The target is a peptidase C39 domain-containing protein from Chryseobacterium.

Target sequence: MIGKYEYLLSFNFLLNKFVKQHKKAGKIRDYNIPIEDYNFYSFYNILQNDFDIESMVVRLDDWNDIEELSFPAIAFLKINGGIFVLMHDYRDGKVFWESKEYGKQVNTFSLFKKISDQVFLIS

Starting nanobody, numbered sequentially along the chain: QLQLVESGGGLVQAGGSMRLSCAASGSLALGIAGWHRQAPGKQRELVAAILRISENYDDSVKGRFTISRDNTKNTVYLQMNSLKVEDTAVYYCARKRLRPLDPEYWGQGTQVTVSS

All structures and binding effects described here come from computation rather than measurement.

## Candidate 1: positions 53 and 54

Changing the binder's I to F at position 53 and S to D at position 54 was predicted to leave it less able to bind. In the parent, here the starting design, I53 in CDR2 lay against target D62, while S54 hydrogen-bonded to target D65 and the backbone of D61 and D62. The variant could not be placed reliably. An aspartate among those carboxylates would probably be repelled, though the phenylalanine may also have contributed.

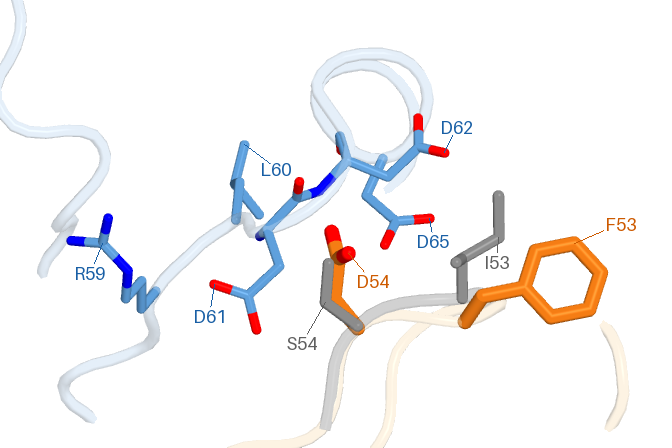
I to F at 53 and S to D at 54, overlaid on the parent's pose near target D61, D62 and D65, with old side chains gray, new ones orange and target residues blue. Only one of the repeated predictions is pictured each time, with dashes for its possible hydrogen bonds; the text counts only contacts that most of the models share.

## Candidate 2: position 54

Following a change of S to T at position 54, predicted binding was reduced. Threonine kept a hydroxyl to offer target D61, D62 and D65, yet no convincing complex emerged. Its extra methyl may not fit where serine approached the target backbone.

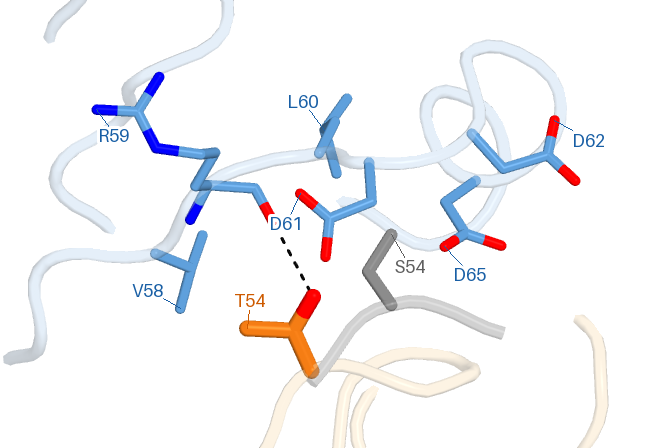
S to T at 54, beside target L60, D61, D62 and D65.

## Candidate 3: positions 31 and 56

This candidate combined G to Y at position 31 with N to M at position 56, and its computed affinity fell below the parent's. The backbone of binder G31 had hydrogen-bonded to target E68, and binder N56 had rested on target V58 and R59, bonding to the latter's backbone. With no dependable model of the new complex, neither change could be singled out.

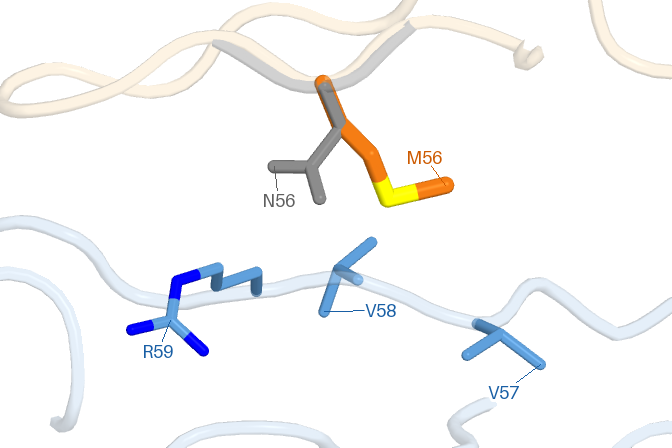
N to M at 56, overlaid on the parent's pose beside target V57, V58 and R59.

## Candidate 4: position 98

With L to K at position 98, the modelled complex was tighter than the parent's. The CDR3 leucine had only grazed target S70. Lysine hydrogen-bonded to the backbone of target E67, E68 and L69, and its own main chain paired with that of target F71. Carbonyls left exposed at a helix end suit an ammonium group, which probably explains the gain. Next door, binder R99 picked up target F71, H88 and D89, while binder L101 left target H22. This candidate became the parent.

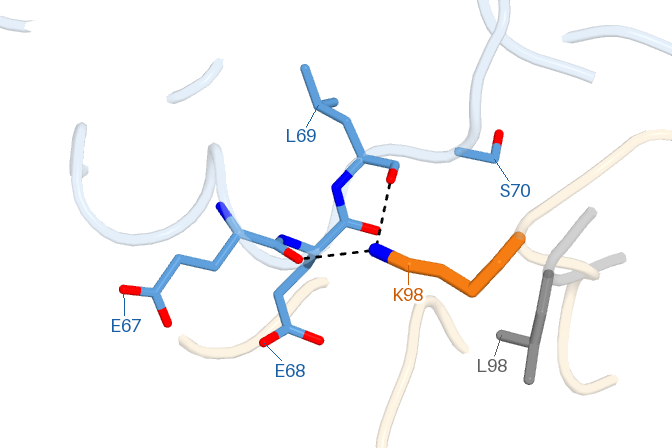
L to K at 98, with target E67, E68, L69 and S70.

## Candidate 5: position 53

Judged against the parent, the variant with I to T at position 53 had a predicted hold neither firmer nor looser. Threonine traded packing on target D62 for a side-chain hydrogen bond to target D65, and binder R52 gained a salt bridge to target E67. The exchange seems to have been even, and the parent kept its isoleucine.

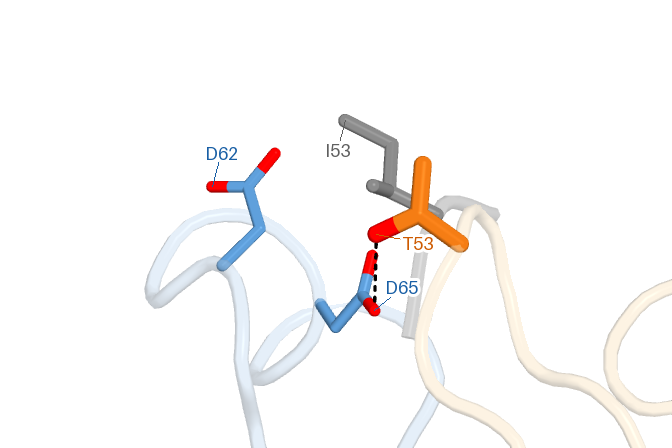
I to T at 53, with target D62 and D65.

## Candidate 6: positions 53 and 97

In silico, I to V at position 53 together with R to N at position 97 lowered affinity. Valine preserved isoleucine's contacts with target D62 and D65, and neither residue at 97 did more than brush the target. Nearby, however, binder K98 lost its bond to target L69, and binder R99 let go of target F71 and H88. A disturbed CDR3 is a plausible cause, but the two changes were not separated.

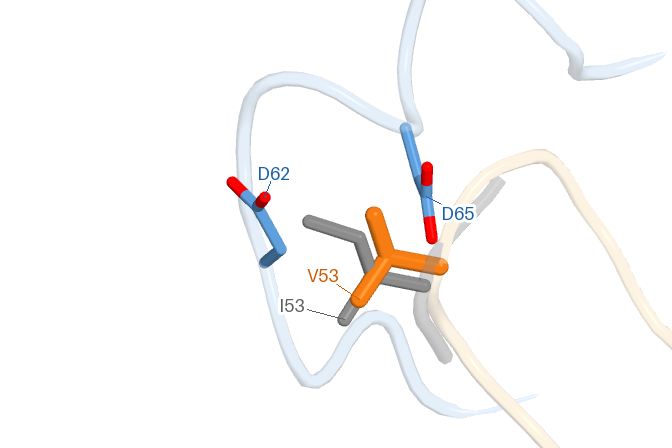
I to V at 53, with target D62 and D65.

## Candidate 7: position 99

R to I at position 99 was predicted to leave the nanobody less able to bind. Arginine had lain against target F71, bonded to the backbone of H88 and formed a salt bridge with D89. Isoleucine found no lasting contact, and binder K98 lost its bonds to target L69 and F71. Removing a positive charge beside an acidic surface may have loosened the loop.

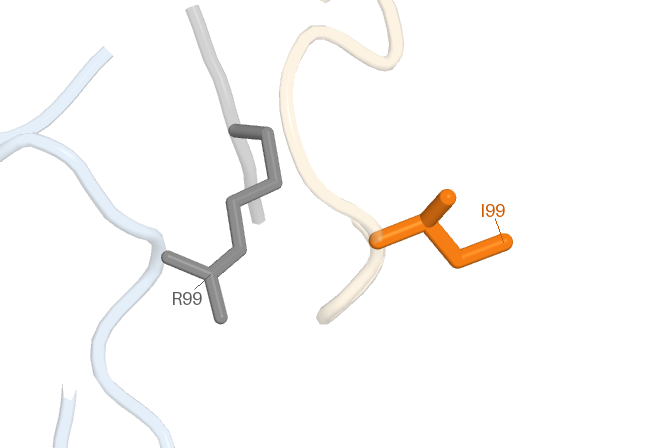
R to I at 99, with the parent overlaid on the new pose and no target residue near enough to draw.

## Candidate 8: position 98

Following K to Y at position 98, computed binding was sharply reduced. Lysine had tied CDR3 to the target backbone from E67 to L69, and without it no trustworthy binding mode appeared. A bulky, neutral ring presumably cannot replace an ammonium group among those carbonyls.

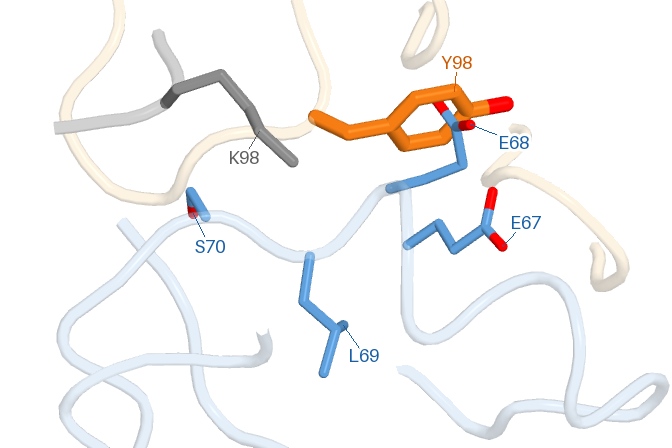
K to Y at 98, overlaid on the parent's pose near target E67 to S70.

## Candidate 9: position 99

With R to K at position 99, predicted affinity was neither raised nor lowered. Lysine only skimmed target F71 and gave up the bonds to H88 and D89, while binder K96 gained contacts with target E54 and S123. Set beside the isoleucine result, this suggests that positive charge mattered more than arginine's particular contacts. The parent retained R99.

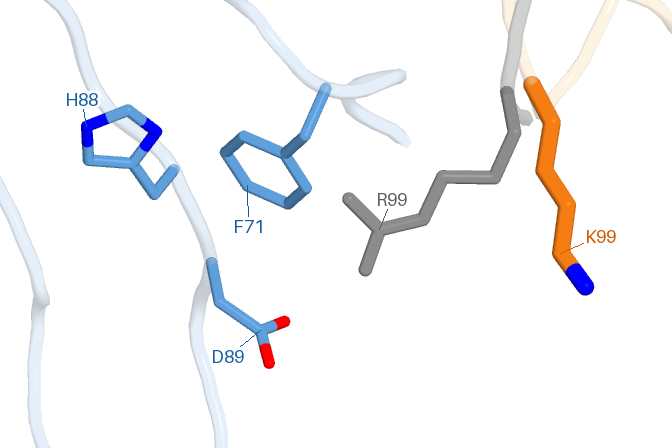
R to K at 99, with target F71, H88 and D89.

## Candidate 10: position 54

The complex bearing S to N at position 54 was predicted to be far looser than the parent's. Serine had nestled against target L60 while bonding to D61, D62 and D65; the asparagine variant had no reliable placement. Since threonine had also lost ground, hydrogen-bonding ability alone seems insufficient, and the site probably has room only for a very small side chain.

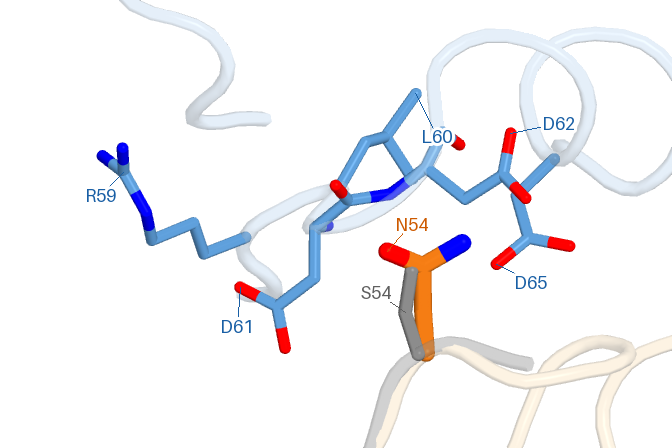
S to N at 54, overlaid on the parent's pose near target L60, D61, D62 and D65.

## Candidate 11: position 97

Against the parent, R to H at position 97 gave a looser modelled hold. Both residues made only glancing contact around target S70 and S123, so direct contacts explain little. As in candidate 6, binder K98 lost target L69, and binder R99 lost target F71 and H88. Arginine may contribute indirectly, through its charge or the shape of the loop.

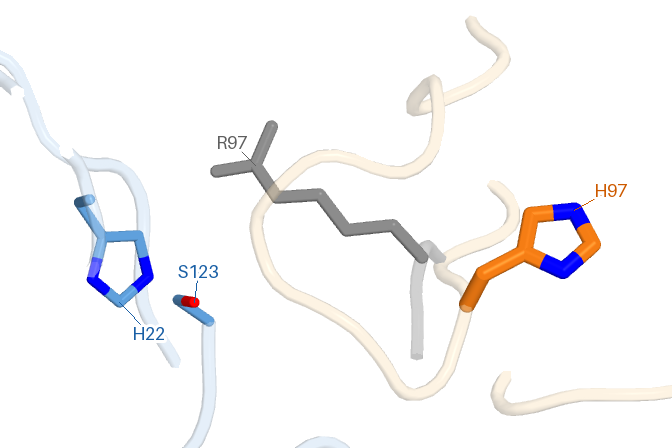
R to H at 97, with target H22 and S123.

## Candidate 12: positions 33 and 53

In silico, A to V at position 33 together with I to T at position 53 raised affinity. Threonine replaced packing on target D62 with hydrogen bonds to D62 and D65, and binder R52 again paired with target E67. Position 33 in CDR1 made no persistent target contact before or after. Because threonine alone had made no difference on the same parent, valine appears to have been needed, by itself or in concert with it, perhaps by adjusting the nanobody's internal packing. Both changes passed into the new parent.

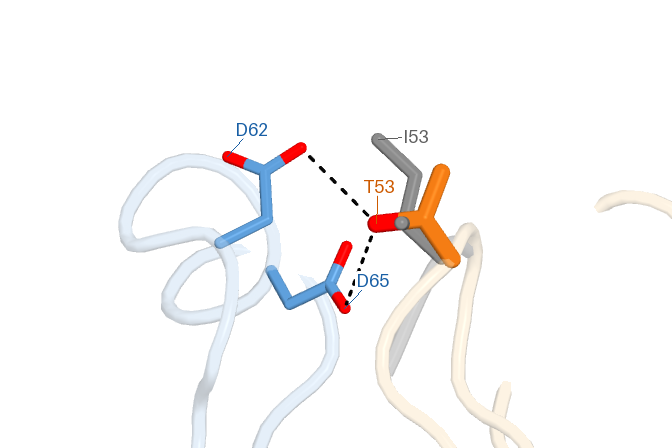
I to T at 53 in this candidate, with target D62 and D65.

## Candidate 13: position 53

T to K at position 53 was predicted to leave the nanobody about as able to bind as before. Lysine exchanged threonine's side-chain hydrogen bonds for packing and a salt bridge with target D62, keeping the main-chain bond to target D65. Binder S54 slipped off target L60. The new ion pair apparently did no more than offset the losses, and T53 stayed.

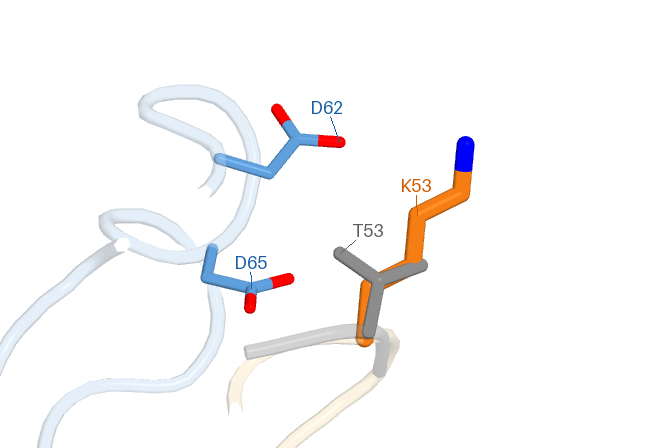
T to K at 53, with target D62 and D65.

## Candidate 14: position 53

Following T to G at position 53, modelled binding was reduced. Glycine retained only the main-chain bond to target D65. Isoleucine, threonine and lysine had served about equally, so the position seems to benefit from a side chain, whether to touch the target or to restrain CDR2.

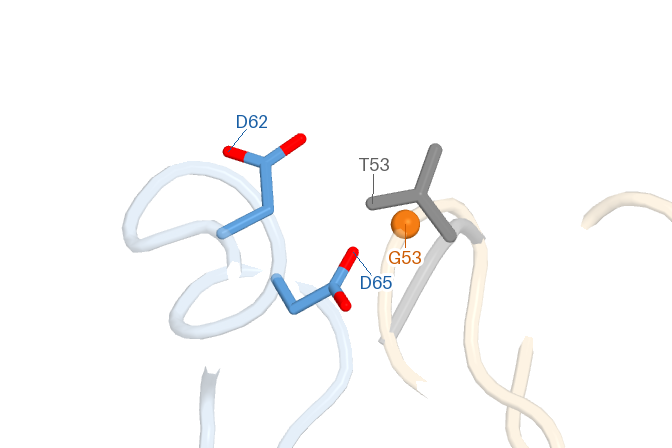
T to G at 53, with target D62 and D65.

## Candidate 15: position 51

Next came L to H at position 51, which greatly lowered computed affinity. Leucine had leaned on target D65 and E68, and the histidine variant yielded no credible arrangement. Although those neighbours are acidic, leucine probably fitted against their nonpolar portions, which a rigid, polar ring would match poorly.

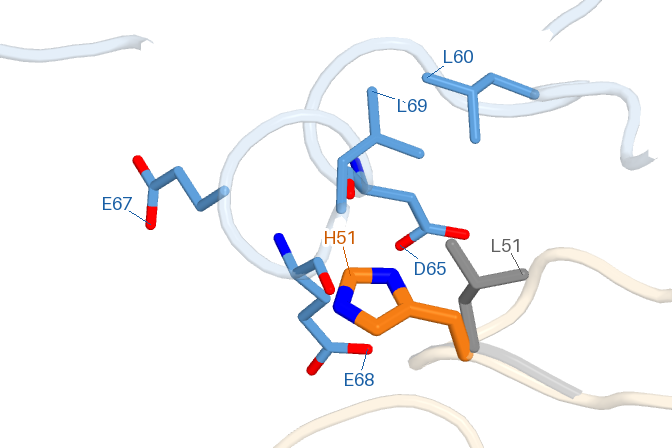
L to H at 51, overlaid on the parent's pose near target L60, D65, E68 and L69.

## Candidate 16: position 98

With K to E at position 98, the predicted complex was far looser than the parent's. Lysine's bonds to the backbone of target E67, L69 and F71 vanished, leaving glutamate just grazing S70 and F71. Binder R99 also lost its partners. A carboxylate cannot donate hydrogen bonds to carbonyls, and this acidic stretch probably repelled it.

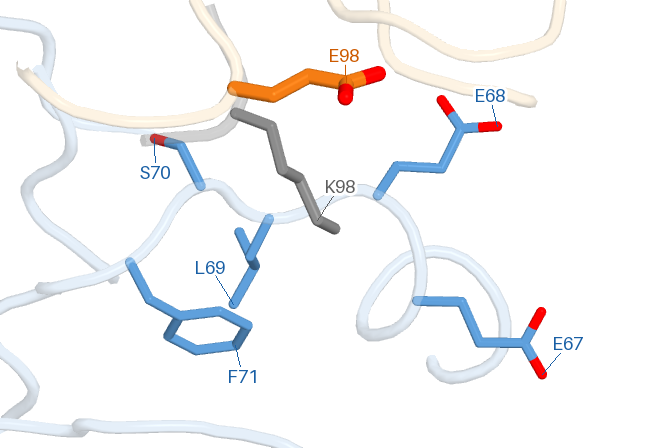
K to E at 98, with target E67 to F71.

## Candidate 17: position 56

Judged against the parent, N to A at position 56 gave a much firmer predicted hold. Asparagine had touched target V58 and bonded to the backbone of R59; alanine sat against target M56 and V58. Binder I32 gained packing on target L69, S70 and I122, although binder T53 and S54 lost their bonds to target D62. A small nonpolar group probably let the hydrophobic surfaces settle together, outweighing the lost hydrogen bonds. This candidate became the parent.

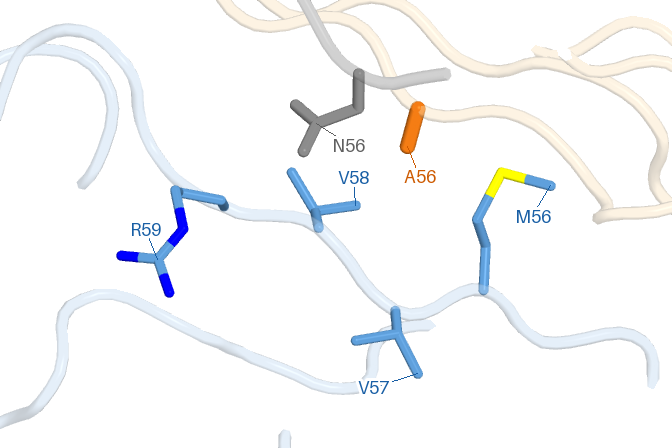
N to A at 56, with target M56, V57, V58 and R59.

## Candidate 18: position 51

In silico, L to M at position 51 left affinity essentially unaltered. Methionine kept leucine's contacts with target D65 and E68 and also reached L60 and L69, while binder P100 lost target P72. A flexible hydrophobic chain thus seemed acceptable, but its longer reach brought no net benefit, and L51 was retained.

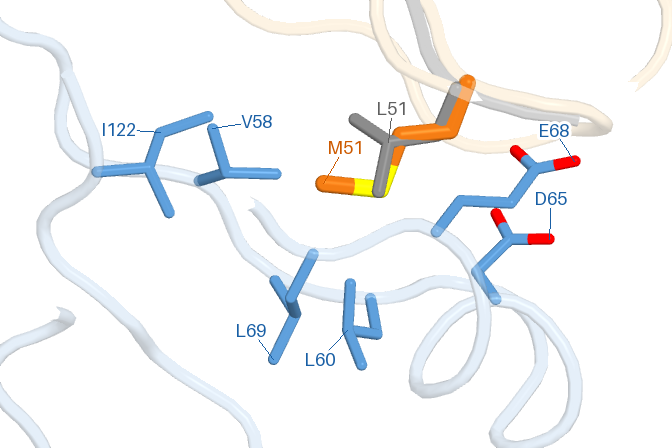
L to M at 51, with target L60, D65, E68 and L69.

## What the predictions favor

The best design was candidate 17, predicted to bind far better than the start. It carried A to V at position 33, I to T at position 53, N to A at position 56 and L to K at position 98.

Its sequence: QLQLVESGGGLVQAGGSMRLSCAASGSLALGIVGWHRQAPGKQRELVAAILRTSEAYDDSVKGRFTISRDNTKNTVYLQMNSLKVEDTAVYYCARKRKRPLDPEYWGQGTQVTVSS

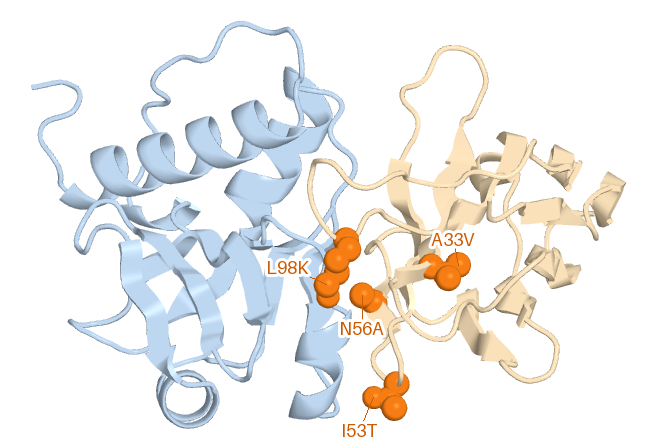
The whole final complex, with the target pale blue, the binder pale orange and side chains that differ from the start as orange spheres.

The predictions favor a binder that grips the target's acidic stretch from both ends: serine at binder position 54 against target D61 and D65, and lysine at 98 against the backbone around target E67 to F71. Alongside these they favor nonpolar packing, with alanine at 56 on target M56 and V58, and leucine or methionine at 51. Arginine at 97, a positive residue at 99 and valine at 33, tested only with T53, appear to give support. Position 53 accepts isoleucine, threonine or lysine.

They argue against enlarging the binder's S54, putting an aromatic or acidic residue at 98, placing histidine at 51 or glycine at 53, and removing the positive charge at 97 or 99.